The binder covers one open face of the target's strands and the loops around it. The middle is mostly greasy, with Val41, Val57, Ile65, Val75 and Ile113, while the rim carries charge: Lys44, Arg50, Arg111 and Arg129 are positive, Glu70 negative. The target is a quercetin dioxygenase-like cupin family protein from Actinomycetes; cupins are small β-barrel proteins.

Target sequence: MTSRSATGTGPAGRTAREADEARVLCDTRALAESPPLPGGVLWKLAESGRQLDANVVRLAPGDRITAHTETQLDVMLLVVSGDGVLGAGPADEPRPLTEGALAWLPHGAPRSITAGETGLTYVTVHPRRPGMRIGTRPGT

The binder is a nanobody of 116 residues, numbered sequentially along the chain rather than by an antibody scheme.

Starting binder sequence: EVKLVESGGGLVQPGGSLRLSCAASGSTSNVQIMGWYRQTPGKQRDLVADIVSASLIEYGDSVKGRFTISRDNTKNTVYLQMNSLKPEDTAVYYCYGFTLLVVSYWGQGTQVTVSS

This is the structural model for those sequences.
Amino acid sequence: MTSRSATGTGPAGRTAREADEARVLCDTRALAESPPLPGGVLWKLAESGRQLDANVVRLAPGDRITAHTETQLDVMLLVVSGDGVLGAGPADEPRPLTEGALAWLPHGAPRSITAGETGLTYVTVHPRRPGMRIGTRPGT
Amino acid sequence: EVKLVESGGGLVQPGGSLRLSCAASGSTSNVQIMGWYRQTPGKQRDLVADIVSASLIEYGDSVKGRFTISRDNTKNTVYLQMNSLKPEDTAVYYCYGFTLLVVSYWGQGTQVTVSS
């Protein structure tokens, strides 16, 4: 006789330290259909206790993020919709960004993005920001 | 090439209020998220609040309902209104800015001390 009248173990209440239920966070394709003005961050991960950060970003057609470098965080970038071009440095051939492209943006490597004629929507995922290293500033 | 300058820290009694400001200068057009982290000695930095727009704001659990973040894009400045301050809010508060390609900029920090 198997009685399952006792409820299965539901998680305890929703404390910040124990709110780790697997769930769908957003529909990135639906976010990509939002109005293009202004472009920018459409969604960001905000779960308490998270070890990762993630953003959904839209660039309007022709928008450019000029070359710059993140020195601390490795970033993965997944194209959700649209098209564009990834630049890895001034001498490097531009690389196409198309739907489903998964790009690796290691810390220390310069990168730039130019959105194509349809705009570009992508997800970034990276380690949660560790904060500024205070002890590495030069004596001033 | 973004510089962040914090102001408004200081000493305040429990239950009091402070307003922090952080002005961004330089190549600010790429900075989409601005906000605040805080750090107490011997502990990791904790998110206090960050903001993309009035409709996209995150608060740390311990400050919800007491702190309000706001942003003036014409001045490239973010503000943190801190009300109902408690001794556990004592920390160095760091402004940060974050670009669309995941590049972080940090200020030098401003001390907030809540004690009688």
């Amino acid at each position: 006789m198997t009685s399952r009248s006792a409820t299965g173990t539901g998680p305890a209440g929703r404390t910040a330290r124990e709110a780790d239920e697997a769930r769908v966070l957003c529909d990135t394709r639906a976010l990509a259909e939002s109005p293009p003005l202004p472009g920018g961050v459409l969604w960001k991960l905000a779960e308490s206790g998270r070890q990762l950060d993630a953003n959904v970003v839209r660039l309007a057609p022709g928008d450019r993020i000029t070359a710059h470098t993140e020195t601390q965080l490795d970033v993965m970038l997944l194209v959700v919709s649209g098209d564009g071009v990834l630049g890895a440095g001034p001498a490097d051939e531009p690389r196409p960004l198309t739907e489903g492209a998964l790009a690796w943006l290691p810390h220390g490597a310069p990168r730039s993005i130019t959105a194509g004629e349809t705009g570009l929507t992508y997800v970034t995922v990276h380690p949660r920001r560790p904060g500024m290293r205070i002890g590495t500033r030069p004596g001033t | 090439e973004v510089k962040l300058v914090e102001s408004g820290g200081g000493l305040v009694q429990p239950g009091g209020s402070l307003r922090l400001s952080c002005a961004a200068s330089g190549s600010t057009s790429n900075v989409q998220i601005m906000g605040w982290y805080r750090q107490t000695p011997g502990k990791q930095r904790d998110l206090v609040a960050d903001i993309v727009s009035a409709s996209l704001i995150e608060y740390g659990d311990s400050v919800k309902g007491r702190f309000t973040i706001s942003r003036d894009n014409t001045k490239n400045t973010v503000y943190l209104q801190m009300n109902s301050l408690k001794p556990e809010d004592t920390a160095v508060y760091y402004c940060y800015g974050f670009t669309l390609l995941v590049v972080s900029y940090w200020g030098q920090g401003t001390q907030v001390t809540v004690s009688s």

In the starting model, CDR3 covers the greasy middle with Leu100, Leu101 and Val102, and Val103 lies against the target's His68, Thr69 and Glu70. In CDR2, Asp50 and Glu58 form salt bridges with the target's Lys44, and Glu58 also pairs with its Arg50. All structures and binding effects on this page are computed; none is measured. Each mutant is compared with the reference, meaning the best design so far.

## Mutant 1: Y96E

Y96E, a single swap in CDR3, leaves computed binding about level, and the reference stays. Tyr96 only grazes the target's Arg129, and Glu96 does the same. Opposite charges could attract here, but the model shows no salt bridge, which probably explains the small effect.

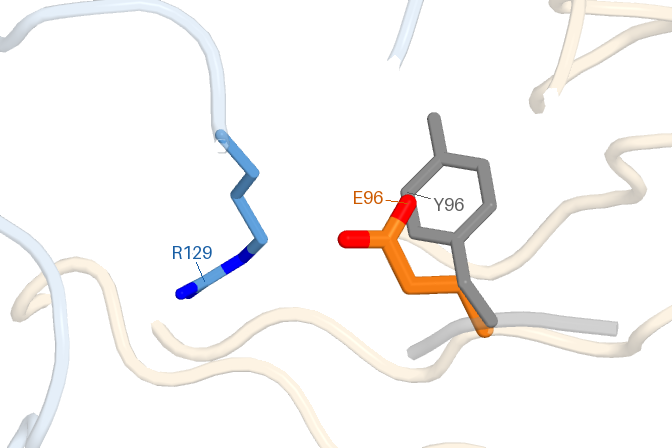
Y96E beside the target's Arg129, with the old side chain gray, the new one orange and the target residue blue. Only one of the repeated predictions is pictured each time, with dashes for its possible hydrogen bonds; the text follows the consensus of the predictions, so the two can differ.

## Mutant 2: L56K and S104L

The L56K swap in CDR2 and the S104L swap in CDR3 together give far weaker predicted binding, so the reference stays. Leu56 lies loosely along the target's Val41 to Lys44, and the backbone of Ser104 hydrogen-bonds to the target's Glu70. The mutant has no reliably modelled placement, so its new contacts cannot be read. A lysine near the target's Lys44 may be repelled, but the two swaps are not separated.

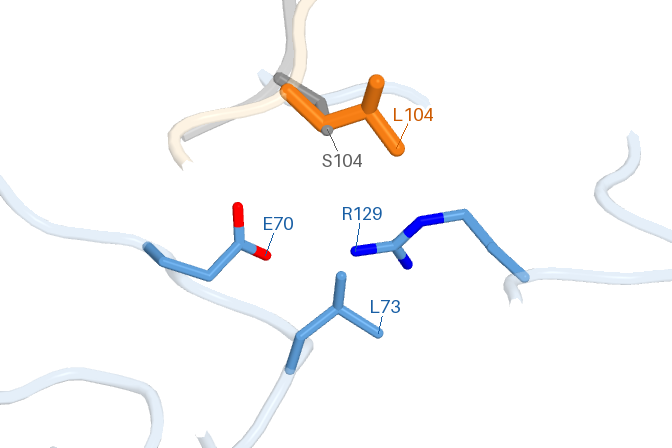
S104L, with the target's Glu70, Leu73 and Arg129.

## Mutant 3: L56R and S104R

With L56R and S104R, the mutant underperforms the reference by a wide margin in silico and is dropped. The old contacts are the same: Leu56 loosely along the target's Val41 to Lys44, and the Ser104 backbone on its Glu70. Again the model settles on no dependable arrangement. Arginine at 56 would also bring positive charge towards the target's Lys44, a possible cause, though position 104 changes too.

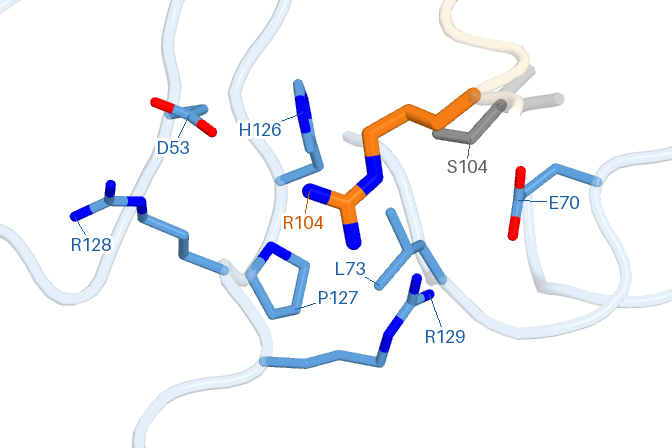
S104R, with nearby target residues including Asp53, Glu70, His126 and Arg129.

## Mutant 4: E58M and V102Q

E58M in CDR2 plus V102Q in CDR3 is predicted to impair binding severely; the reference is kept. Glu58 holds the target's Lys44 and Arg50 by salt bridges and rests on its Ala46. Val102 sits against the target's Val75, Thr124 and His126. No trustworthy new contacts are available. Methionine has no charge to offer Lys44 and Arg50, which may account for part of the loss; the share due to V102Q is unknown.

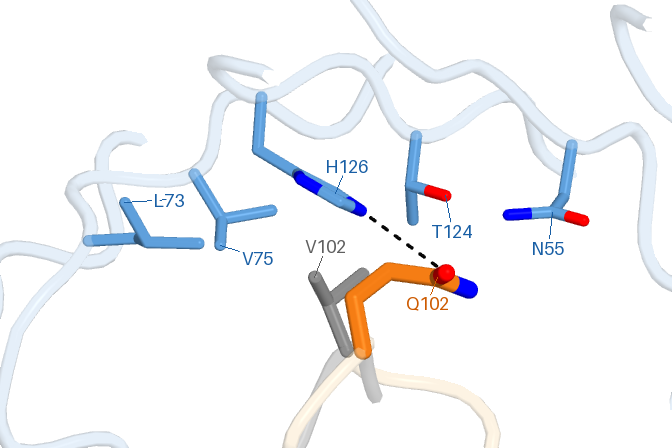
V102Q, with the target's Asn55, Leu73, Val75, Thr124 and His126.

## Mutant 5: L56M and T99N

Combining L56M in CDR2 with T99N in CDR3 makes predicted binding stronger, and this mutant becomes the reference. Met56 keeps the same loose contact with the target's Val41 to Lys44. Thr99 has no steady contact, whereas Asn99 lightly meets the target's Ile65 and His68. Elsewhere, the side chain of the binder's Gln32 gains a hydrogen bond to the backbone of the target's Val41. These modest gains may help, but they do not show which swap matters.

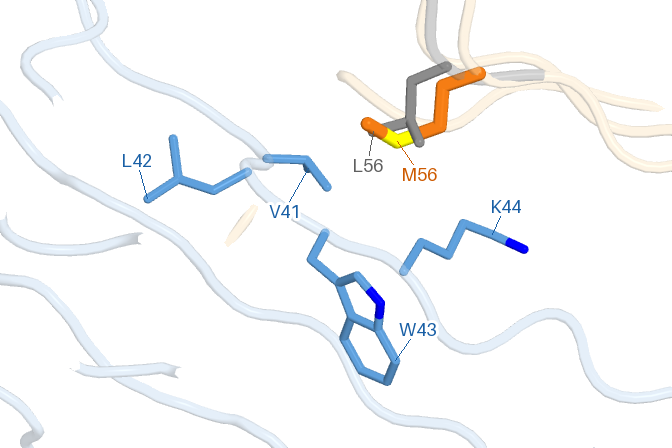
L56M, with the target's Val41, Leu42, Trp43 and Lys44.

## Mutant 6: L100R and V102L

L100R and V102L, both in CDR3, send computed binding far down, and the reference holds. Leu100 packs against the target's Gly40, Val57 and Ile65, and its backbone hydrogen-bonds to Tyr122. Arg100 instead pairs with the target's Asp63 and touches Leu59 and Ile65, losing the Tyr122 bond. Leu102 keeps only His126 of Val102's three partners. The binder shifts, and the backbones of Leu101 and Ser104 lose their bonds to the target's Arg111 and Glu70. The new salt bridge apparently does not repay these losses.

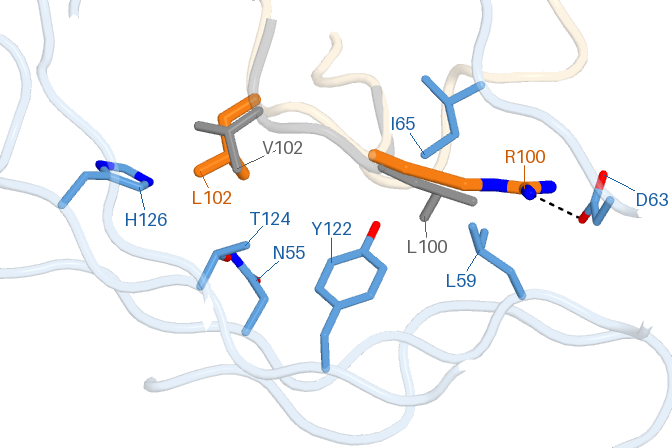
L100R and V102L, with target residues including Asp63, Ile65, Tyr122, Thr124 and His126.

## Mutant 7: E58V and L101H

The pair E58V (CDR2) and L101H (CDR3) is far weaker in predicted binding than the reference, which remains. Glu58 makes salt bridges to the target's Lys44 and Arg50. Leu101 fills a patch formed by the target's Ile65, Leu105, Arg111, Ser112 and Ile113, with a backbone hydrogen bond to Arg111. The mutant's own contacts are too uncertain to describe. Valine, like methionine, cannot replace the charge of Glu58, but L101H may contribute as well.

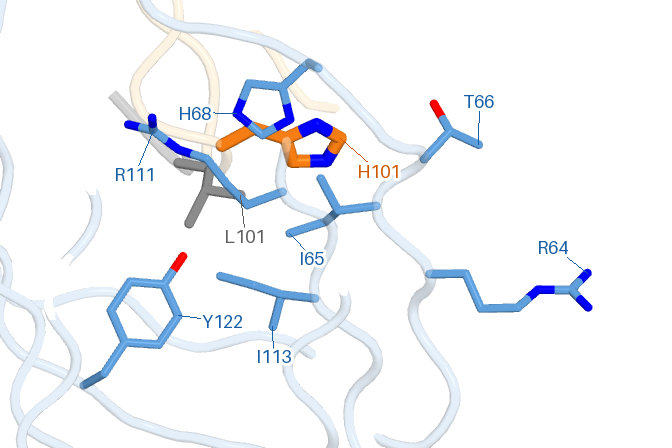
L101H, with target residues including Ile65, His68, Arg111, Ile113 and Tyr122.

## Mutant 8: V103T and S104Y

V103T and S104Y, neighbors in CDR3, roughly match the reference in silico and are not carried forward. Val103 packs on the target's His68, Thr69 and Glu70; Thr103 keeps only His68, adding a hydrogen bond. Tyr104 retains the backbone bond to the target's Glu70, loses Ser104's hydrogen bond to Arg129, and gains packing on Leu73 and a hydrogen bond to His126. Leu101 touches the target's His68 but gives up its backbone bond to Arg111. Gains and losses seem to offset each other.

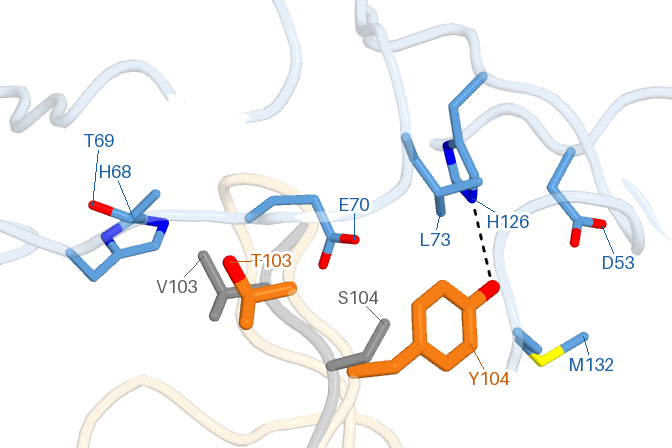
V103T and S104Y, with target residues including His68, Thr69, Glu70, Leu73 and His126.

## Mutant 9: E58W

E58W, a lone CDR2 swap, is predicted to impair binding strongly, so the reference stays. Glu58's salt bridges to the target's Lys44 and Arg50 disappear, as does its packing on Ala46. Trp58 makes only loose contact with the target's Val41, Leu42 and Trp43. The binder shifts, and Leu101 loses its backbone bond to the target's Arg111. With nothing else changed, the loss belongs to this swap, probably because tryptophan cannot supply the negative charge.

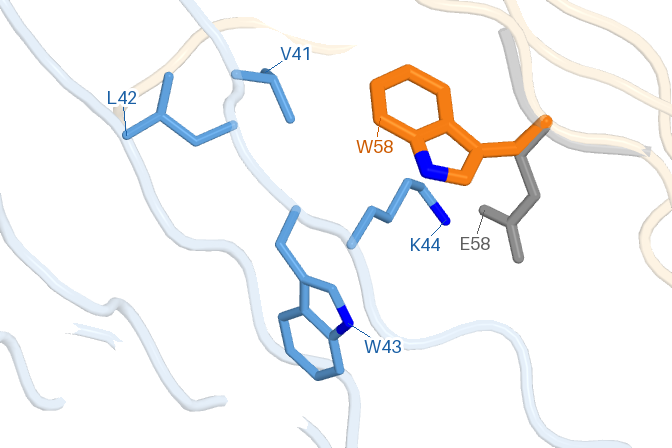
E58W, with the old binder laid onto the new pose and the target's Val41, Leu42, Trp43 and Lys44.

## Mutant 10: F98R and L101V

F98R and L101V, both in CDR3, leave predicted binding weaker than the reference, which is retained. Phe98 lightly touches the target's Leu73 and His126; Arg98 forms a salt bridge with Asp53 and a hydrogen bond with Asn55. Val101 keeps the target's Ile65 and adds His68, but loses Leu105, Arg111, Ser112 and Ile113. The Gln32 bond to the target's Val41 and the Ser104 backbone bond to its Glu70 also go. Valine is shorter than leucine and may fill the patch poorly, though the swaps are not separated.

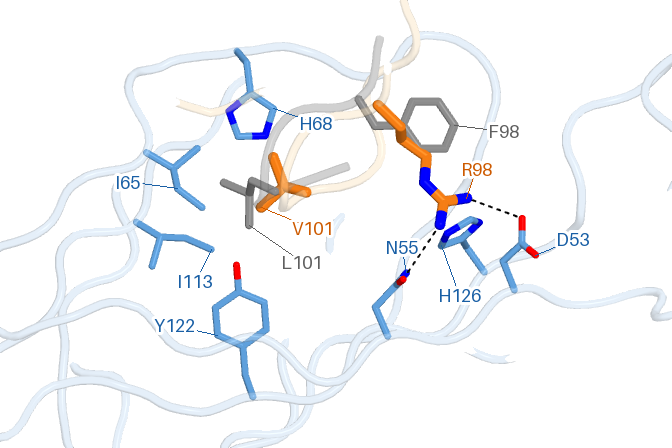
F98R and L101V, with target residues including Asp53, Asn55, Ile65, His68 and Ile113.

## Mutant 11: Q32W and D50W

Q32W in CDR1 with D50W in CDR2 drives computed binding far down; the reference is unchanged. Trp32 packs on the target's Gly39 and Gly40 but loses Gln32's hydrogen bond to the backbone of Val41. Trp50 packs on the target's Lys44 in place of Asp50's salt bridge, and Glu58 loses its own salt bridge to that lysine. Reduced charge pairing around Lys44 is a plausible cause, with Q32W's share unresolved.

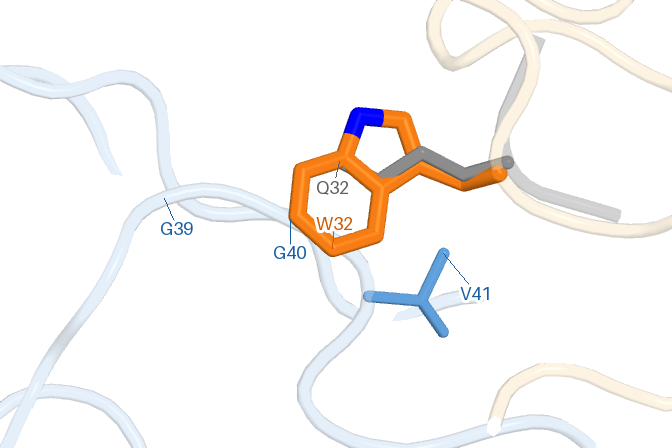
Q32W, with the target's Gly39, Gly40 and Val41.

## Mutant 12: F98E

F98E, a single CDR3 swap, outperforms the reference in silico and replaces it. Phe98's loose contact with the target's Leu73 and His126 gives way to a salt bridge between Glu98 and Arg129 and a hydrogen bond to Asn55. Tyr96 also gains a hydrogen bond to the target's Arg129, and Leu101 packs on its Tyr122. The gain belongs to this swap alone, and negative charge facing Arg129 is the likely reason.

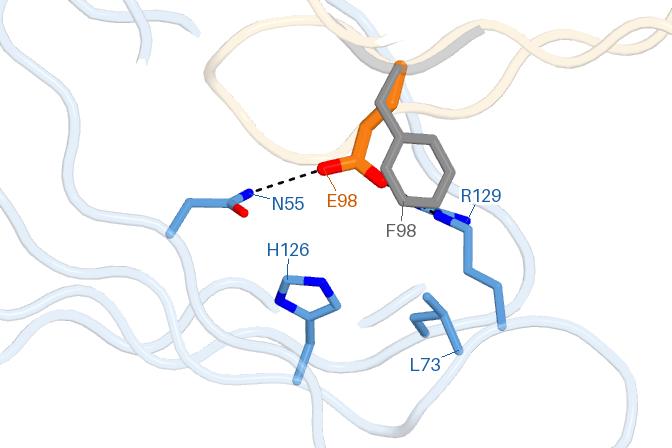
F98E, with the target's Asn55, Leu73, His126 and Arg129.

## Mutant 13: V102L

V102L, tried alone in CDR3, underperforms badly in silico, and the reference stays. Leu102 keeps the target's Val75 and His126 but loses Thr124, and its backbone hydrogen bond moves from Arg111 to Arg129. The binder shifts: its framework Arg45 gains backbone bonds to the target's Gly131 and Arg133, while Glu98 loses Asn55 and Tyr96 loses Arg129. Leucine is only slightly larger than valine, so space here is probably tight.

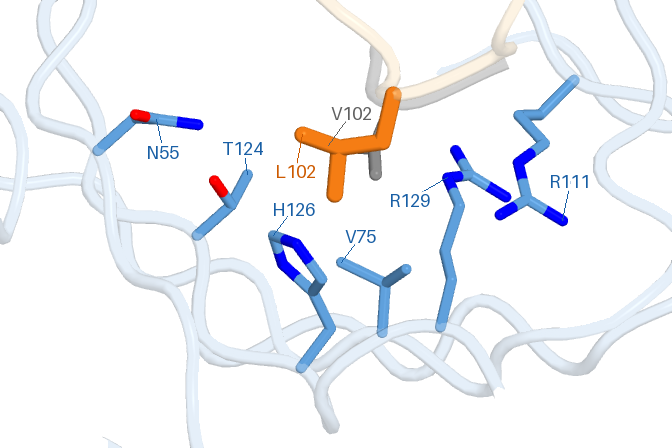
V102L, with target residues including Val75, Arg111, Thr124, His126 and Arg129.

## Mutant 14: Q32F and L101F

Q32F in CDR1 and L101F in CDR3 together make predicted binding far weaker, leaving the reference in place. Phe32 still packs on the target's Gly40 but lacks Gln32's hydrogen bond to the Val41 backbone. Phe101 keeps most of Leu101's partners, adds the target's Leu77 and Leu105, and loses Tyr122. The binder shifts, and Glu98 loses its bond to the target's Asn55. The larger ring at 101 may force this movement, but Q32F could also contribute.

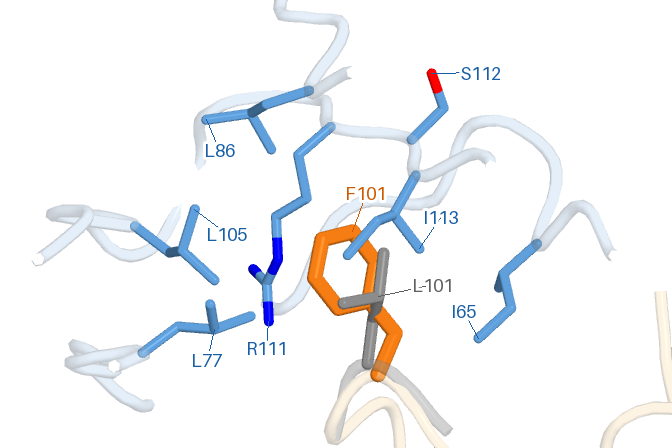
L101F, with target residues including Ile65, Leu77, Leu105, Arg111 and Ile113.

## Mutant 15: V103P and S104P

Two adjacent CDR3 swaps, V103P and S104P, are predicted to impair binding, and the reference is kept. Pro103 touches only the target's Glu70, losing His68 and Thr69. Pro104 packs on the target's Arg129 but loses Ser104's hydrogen bonds, including the backbone bond to Glu70. The binder shifts, and Ile33 no longer packs on the target's Val41. Proline's rigidity probably suits this stretch poorly; which proline costs more is unknown.

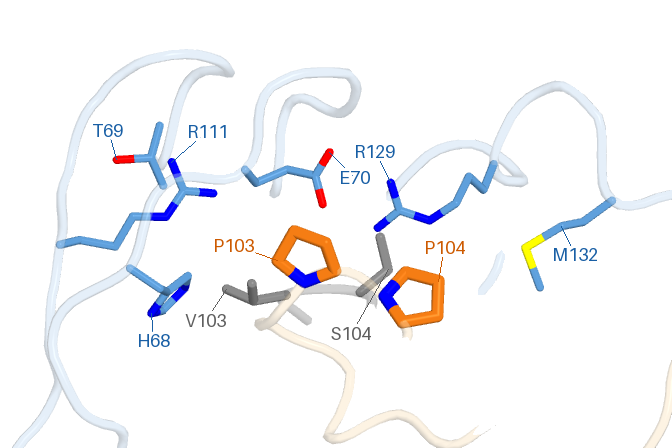
V103P and S104P, with target residues including His68, Thr69, Glu70 and Arg129.

## Mutant 16: Y96S and V103R

Y96S and V103R, both in CDR3, raise computed binding, and the mutant becomes the reference. Ser96 gives up Tyr96's packing and hydrogen bond on the target's Arg129 and has no steady contact. Arg103 still packs on the target's His68 and Glu70, and its side chain hydrogen-bonds to the backbone of Thr69. Leu101 gains His68 but loses its backbone bond to Arg111. A positive side chain near Glu70 is a reasonable explanation, though the swaps are not tested apart.

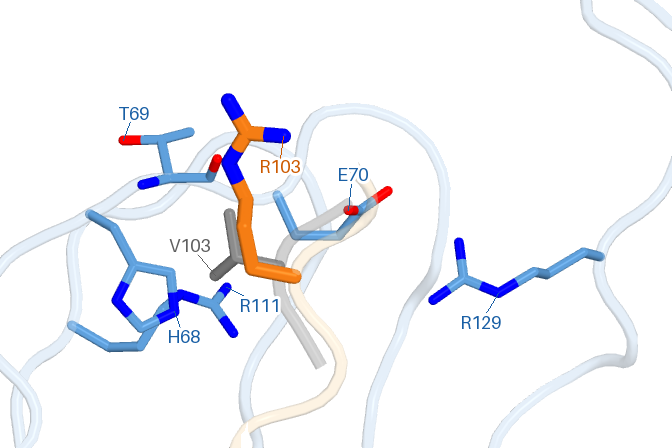
V103R, with the target's His68, Thr69, Glu70, Arg111 and Arg129.

## Mutant 17: L100D and R103M

L100D plus R103M, again in CDR3, gives weaker predicted binding, so the reference remains. Asp100 keeps packing on the target's Val57 and the backbone bond to Tyr122, but loses Gly40. Met103 still packs on the target's His68 and Glu70 without Arg103's hydrogen bond to the Thr69 backbone. Glu98 also loses its salt bridge to the target's Arg129. A charged aspartate probably fits poorly beside Val57, but R103M may share the blame.

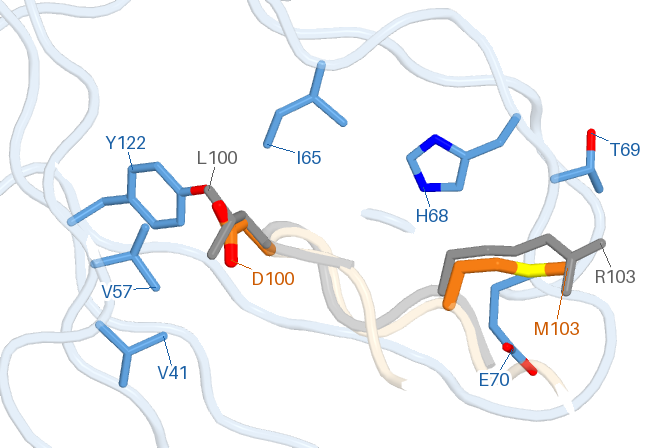
L100D and R103M, with target residues including Val57, His68, Thr69, Glu70 and Tyr122.

## Mutant 18: S104Y

S104Y, a single CDR3 swap, shows no real change in computed binding, and the reference stands. Tyr104 keeps the backbone bond to the target's Glu70 and packs on Leu73 and Arg129, replacing Ser104's hydrogen bond to that arginine. Meanwhile, Glu58 loses its salt bridge to the target's Lys44, and Glu98 loses its contacts with Arg129. The contacts do not explain why these losses carry no visible cost.

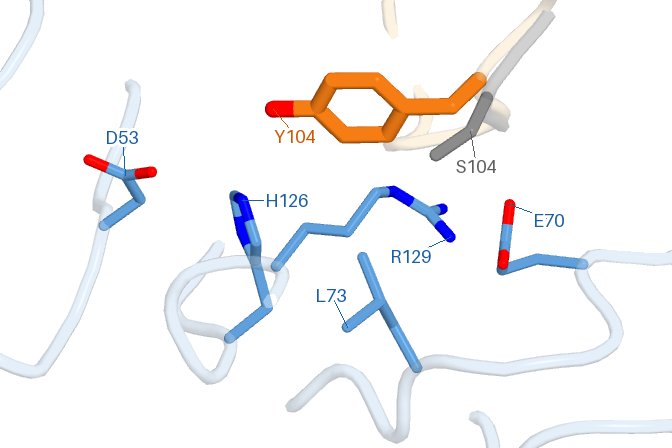
S104Y, with the target's Asp53, Glu70, Leu73, His126 and Arg129.

## What this target wants

The best design overall is mutant 16, which carries L56M, Y96S, F98E, T99N and V103R. Its predicted binding is far stronger than that of the starting binder.

Final binder sequence: EVKLVESGGGLVQPGGSLRLSCAASGSTSNVQIMGWYRQTPGKQRDLVADIVSASMIEYGDSVKGRFTISRDNTKNTVYLQMNSLKPEDTAVYYCSGENLLVRSYWGQGTQVTVSS

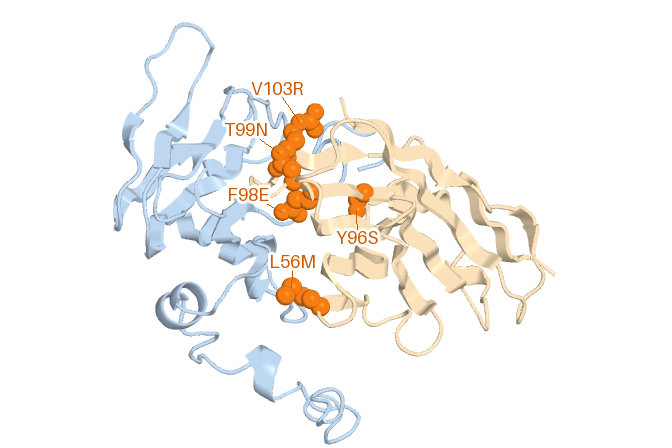
The whole final complex, with the target pale blue, the binder pale orange and the side chains that differ from the start as orange spheres.

The predictions favor a greasy core in CDR3. Position 102 wants valine: leucine alone is costly, and glutamine fares badly in a pair. Leucine looks best at 101, where histidine, valine and phenylalanine all appear in weaker mutants, and at 100, where arginine and aspartate do too. Those cases all involve paired swaps, so the evidence is softer.

Around that core, charge should oppose the target's charge. Glu58, facing Lys44 and Arg50, is the best-supported position in CDR2, since tryptophan alone is very costly there. Asp50 probably helps in the same way, but is tested only alongside a change at 32. Glutamate at 98 suits Arg129 and is a clear gain by itself. Arginine at 103, near Glu70 and Thr69, looks favorable, though it arrives together with Y96S.

Position 104 tolerates serine or tyrosine, both of which keep the backbone bond to Glu70; proline there is doubtful. Gln32 seems worth keeping for its bond to the Val41 backbone, since both aromatic replacements occur in much weaker pairs. Position 96 appears undemanding.

The predictions advise against losing the negative charge at 58, adding bulk at 102, or placing charge at 100. Lysine or arginine at 56, close to Lys44, is also best avoided, although neither is tested alone.